User: Which surface of the GrpB protein from Pseudobutyrivibrio xylanivorans does this nanobody cover?

Target: MQTHHLYVCPEDSAELKRHLAFRDYLRRHPQDREKYGNVKLEAARKYLDDIDKYIEYKSPVIEEIYASIGITK

Starting nanobody: QVQLVESGGGLVQAGGSLRLSCAASGSIVEGYNMGWYRQAPGKQRELVAVIEVFESPLYADSVEGRSTISSDNAKNTVYLQLSSLKPEDTAVYYCNAFRYSIGGGFKIYRYWGQGTQVTVSS

Expert: A largely helical one. CDR2 meets target H19, Y36, K40 and K58, while CDR3 lies along target I55, I62 and Y66. Numbering is sequential along each chain, not by an antibody scheme. All structures and binding changes here are computed, with no measurement to confirm them.

User: Does R110->W make this nanobody a better binder?

Expert: No, it is predicted to be worse. Binder R110 forms salt bridges with target D52 and E56, which neutral tryptophan cannot do. That may be the cost, though the variant cannot be placed reliably.

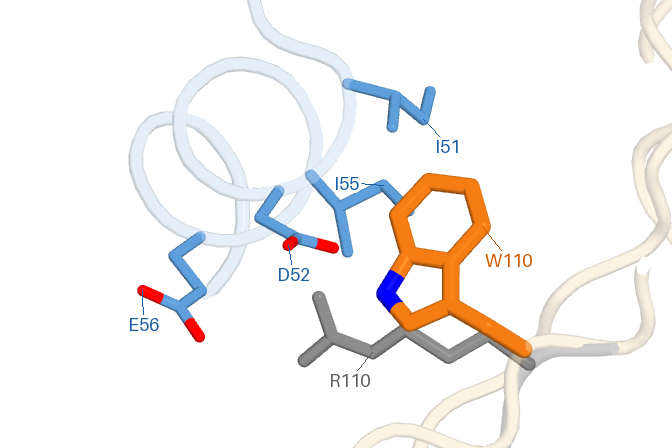
R110->W overlaid on the earlier pose near target D52 and E56, with the old side chain gray, the new orange and target residues blue. Dashes in these pictures mark polar contacts in a single prediction; the text follows the consensus of the predictions, so the two can differ.

User: Which binds more tightly, the starting design or a variant with F54->Y and G103->D?

Expert: Neither; the predictions look equivalent. Tyrosine keeps phenylalanine's contacts with target H19 and R23 but loses L20. The aspartate brings a like charge near target E15, which glycine only grazes, yet the pair shows no net penalty.

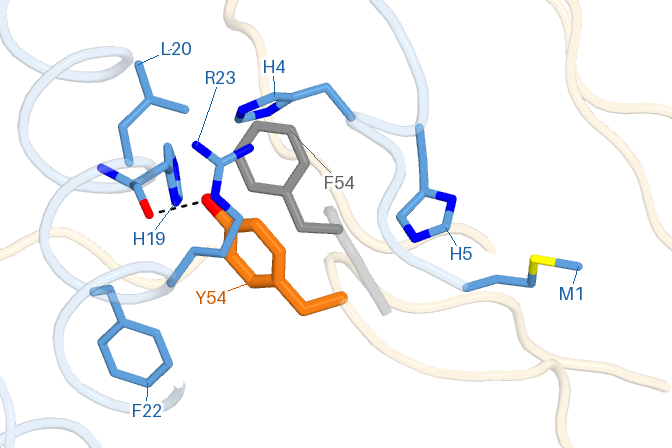
F54->Y beside target H19, L20 and R23.

User: Is M34->I better, worse or a tie?

Expert: A predicted tie. Neither side chain at this CDR1 position touches the target consistently, which may be why.

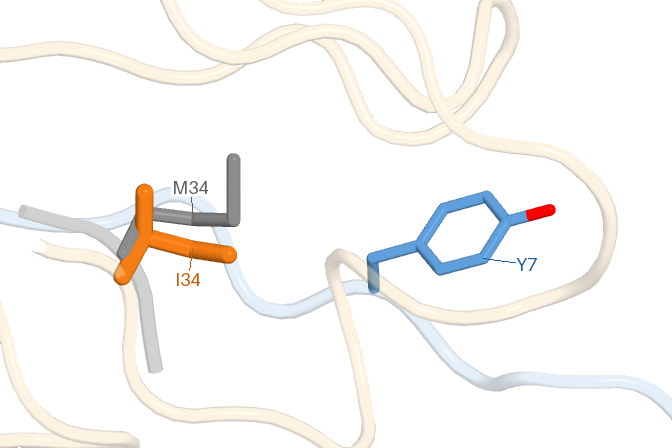
M34->I with target Y7.

User: Can the G104->Q variant out-bind the starting design?

Expert: No, it ties in the prediction. This CDR3 glycine just brushes target K73, and glutamine finds no lasting partner.

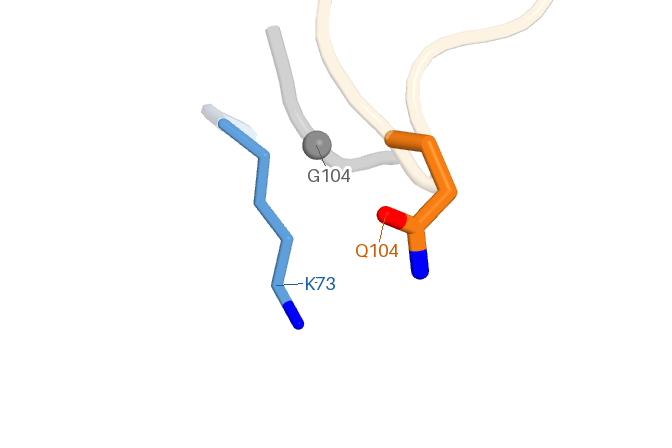
G104->Q with target K73.

User: Is the effect of G31->T on affinity positive, negative or null?

Expert: Null, as computed. Glycine skims target H19, whereas threonine rests against D12 and hydrogen-bonds to H19 through its backbone. The pose shifts, adding CDR2 contacts with target Y36 and K40. The contacts do not explain why these additions bring no gain.

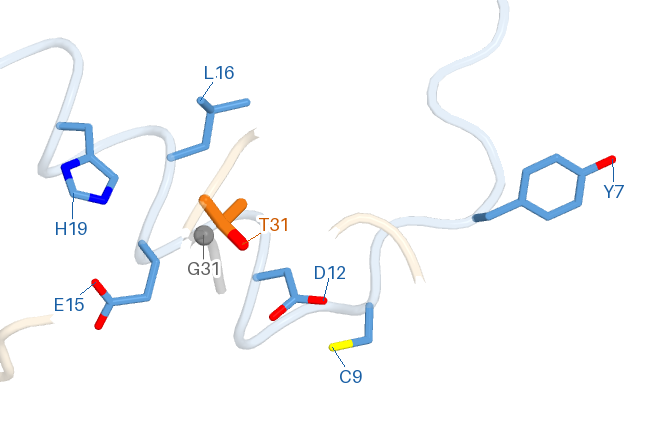
G31->T near target D12, L16 and H19.

User: What is the verdict on Y100->I with S101->D: tighter, looser or the same?

Expert: Looser, by prediction. Binder Y100 lies against target I55 and I62 and hydrogen-bonds to the I55 backbone, while binder S101 bonds to target E15. The variant has no dependable pose. Isoleucine lacks the hydroxyl and aspartate may repel E15, so either could be responsible.

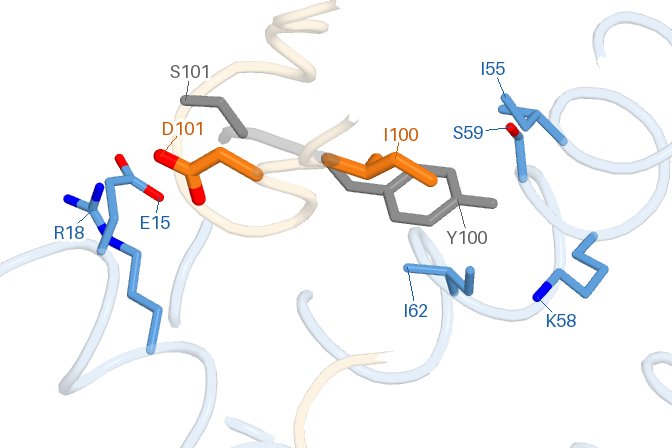
Y100->I and S101->D overlaid on the earlier pose near target E15, I55 and I62.

User: Does Y32->M improve the binder?

Expert: No, predicted binding is no different. Tyrosine has no stable target contact, and methionine hardly reaches target L6. Binder M34 also meets L6, and binder F54 gains a backbone hydrogen bond with target H4, without evident benefit. The starting design remains the current lead.

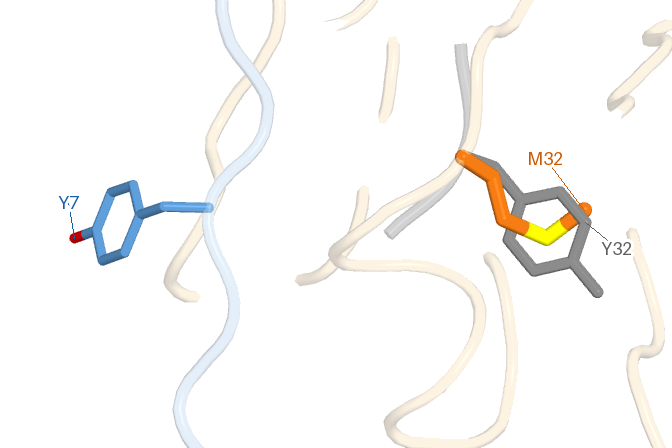
Y32->M with target Y7.

User: Compare a variant carrying E30->S and L58->V with the current lead: which binds more tightly?

Expert: The variant is predicted to, and both substitutions carry forward. Serine lightly touches target L16, where glutamate has no steady partner, and binder position 58 moves from target A44 to L48. In the shifted pose, binder E52 hydrogen-bonds to target Y54, and the backbones of binder S56 and Y100 bond to target K40 and R18, respectively. Binder E52 loses its salt bridge to target K40, and binder W112 leaves target I51. The new seating may explain the gain, but neither substitution can be credited alone.

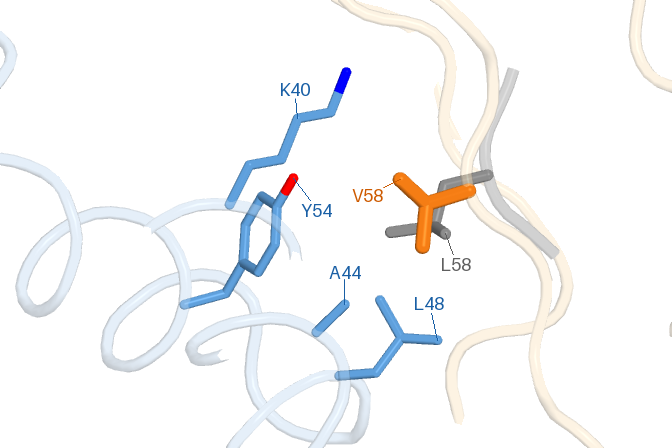
L58->V near target A44 and L48.

User: How would you tag V58->D with I102->Y: better, worse or tie?

Expert: Far worse in the prediction, with no trustworthy pose. In the current lead, binder V58 touches target L48, and binder I102 fits against target R18, Y66 and I71. A charge beside leucine or a bulky ring in that niche could each be costly.

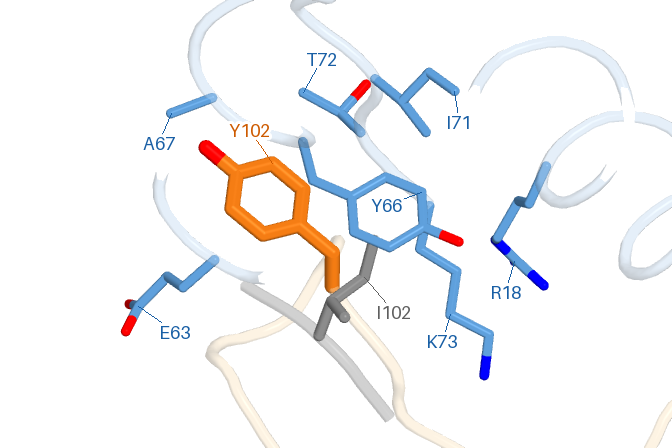
I102->Y among target R18, Y66 and I71.

User: Can E52->Y out-bind the current lead?

Expert: No, it is expected to fall far short. The glutamate hydrogen-bonds to target Y54 and pairs with target K58. The variant's placement is uncertain, but a large neutral ring probably suits this polar site poorly.

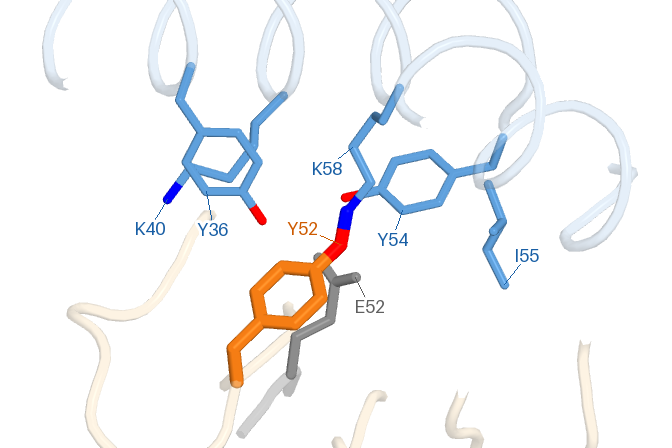
E52->Y near target Y54 and K58.

User: Is G31->S positive, negative or null for affinity?

Expert: Strongly positive, as modelled, so it joins the current lead. Where glycine only skims target E15 and H19, serine nestles against D12 and L16 and hydrogen-bonds to D12. Binder R99 also gains a salt bridge to target D12, though binder I102 loses target R18. Anchoring D12 plausibly drives the gain. The earlier threonine also has a hydroxyl but makes no such bond, perhaps because of its extra methyl or its different parent design.

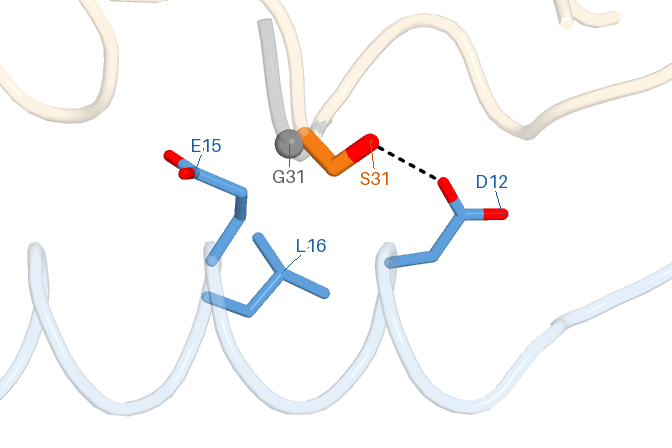
G31->S beside target D12, E15 and L16.

User: Give a verdict on S27->I: tighter, looser or the same?

Expert: Much looser, by prediction. Binder S27 hydrogen-bonds to target D12, which isoleucine merely grazes. The pose shifts, bringing binder E46 near the like-charged target D49 and breaking the bond from binder S56 to target K40. New hydrogen bonds elsewhere apparently fail to compensate.

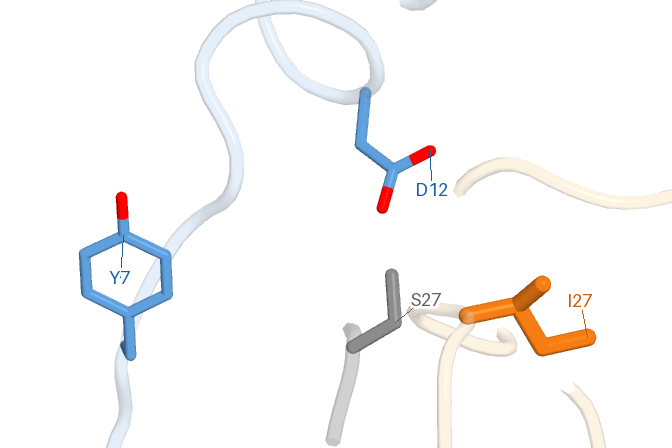
S27->I near target Y7 and D12.

User: Does G26->S make a better binder?

Expert: No, a far worse one is predicted. Neither residue holds a target contact, but nearby binder I28 loses its hold on target V8 and D12, while binder R110 gains packing against target D52. Glycine may permit a backbone shape that CDR1 needs.

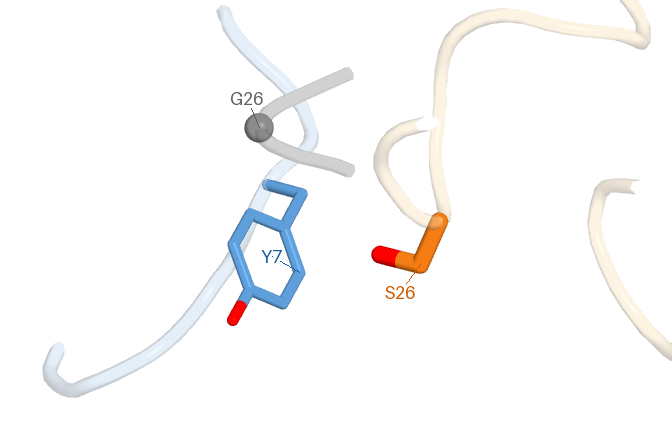
G26->S with target Y7, the old binder overlaid on the new pose.

User: Which binds more tightly, the current lead or a variant with E55->I and I102->L?

Expert: The current lead, by a wide computed margin. Binder E55 hydrogen-bonds to target Y36 and forms a salt bridge with K40, and isoleucine's side chain can do neither. Leucine might also disturb the fit of binder position 102 against target Y66 and K73. No reliable pose emerges, and the two effects cannot be separated.

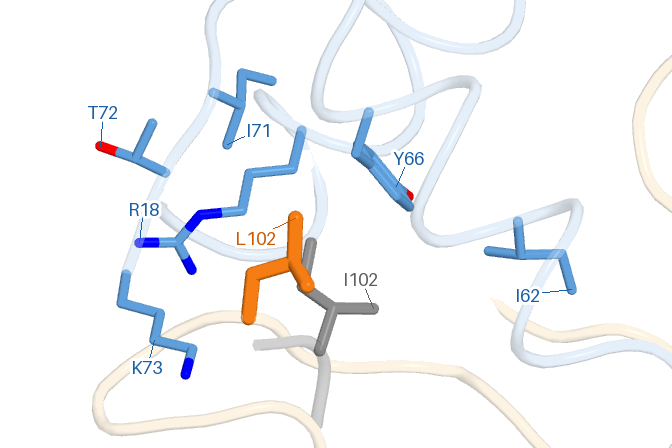
I102->L near target R18, Y66 and K73.

User: Better, worse or tie for S101->T?

Expert: Better, according to the prediction, and it is kept. In the current lead, serine has no consistent target contact. Threonine brushes target R18, and neighbouring binder I102 regains its packing there. The branched side chain may help by steadying the loop.

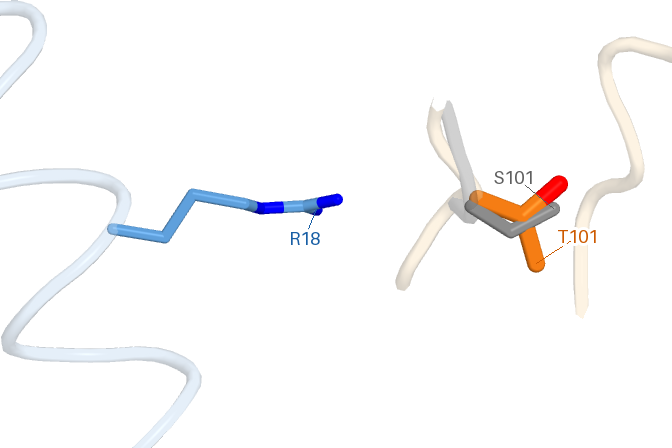
S101->T beside target R18.

User: Can Y100->E with I108->W out-bind the current lead?

Expert: No, its predicted binding is far weaker, and its pose is unresolved. Binder Y100 covers target I55 and I62, and binder I108 sits against target D52 and I55. Glutamate would bring charge to a greasy patch and tryptophan may crowd it, but neither is tested alone.

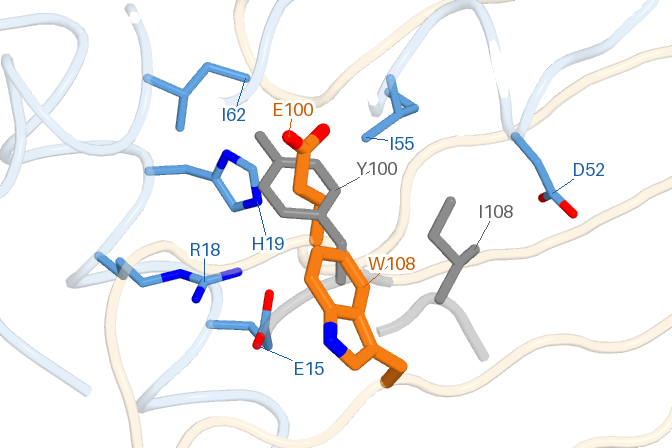
Y100->E and I108->W overlaid on the earlier pose near target D52, I55 and I62.

User: Is the effect of I28->V positive, negative or null?

Expert: Null in the prediction, so isoleucine stays. Valine gives up packing against target L6 and D12 but keeps the V8 contact and the backbone hydrogen bond to D12, which may be the parts that matter.

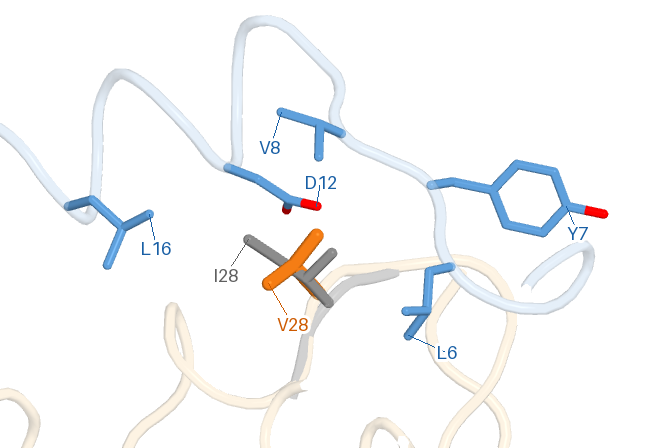
I28->V near target L6, V8 and D12.

User: Which design is best overall?

Expert: The one carrying E30->S, G31->S, L58->V and S101->T, which is predicted to bind far better than the start.

Its sequence: QVQLVESGGGLVQAGGSLRLSCAASGSIVSSYNMGWYRQAPGKQRELVAVIEVFESPVYADSVEGRSTISSDNAKNTVYLQLSSLKPEDTAVYYCNAFRYTIGGGFKIYRYWGQGTQVTVSS

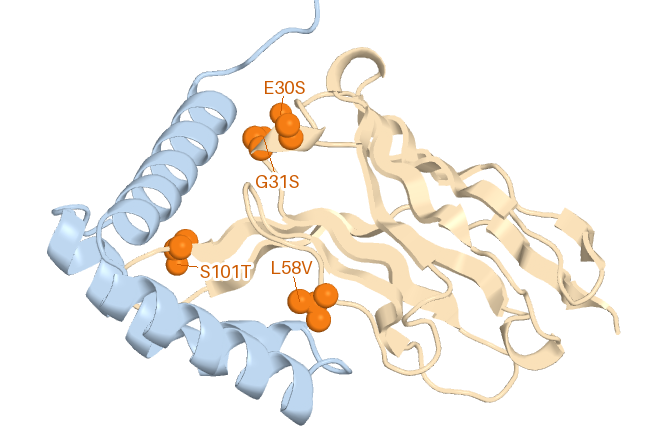
The final complex, with the target pale blue, the binder pale orange and the substituted side chains as orange spheres.

User: What does this target want from a binder?

Expert: The predictions favor surrounding target D12 with small hydrogen-bond donors at binder positions 27 and 31 and a positive charge at 99. In CDR2, they favor glutamates at 52 and 55 facing target K58 and K40, an aromatic ring at 54 against target H19 and R23, and valine at 58 beside target L48, tested together with serine at binder position 30. In CDR3, they favor threonine at 101, arginine at 110 opposite target D52, and keeping binder Y100, I102 and I108 over the hydrophobic stretch of target I55, I62 and Y66.

They argue against replacing binder G26 or putting large hydrophobic side chains in place of binder S27, E52 or R110. Acidic residues at binder positions 58 and 100 also look risky, though that evidence comes only from paired substitutions.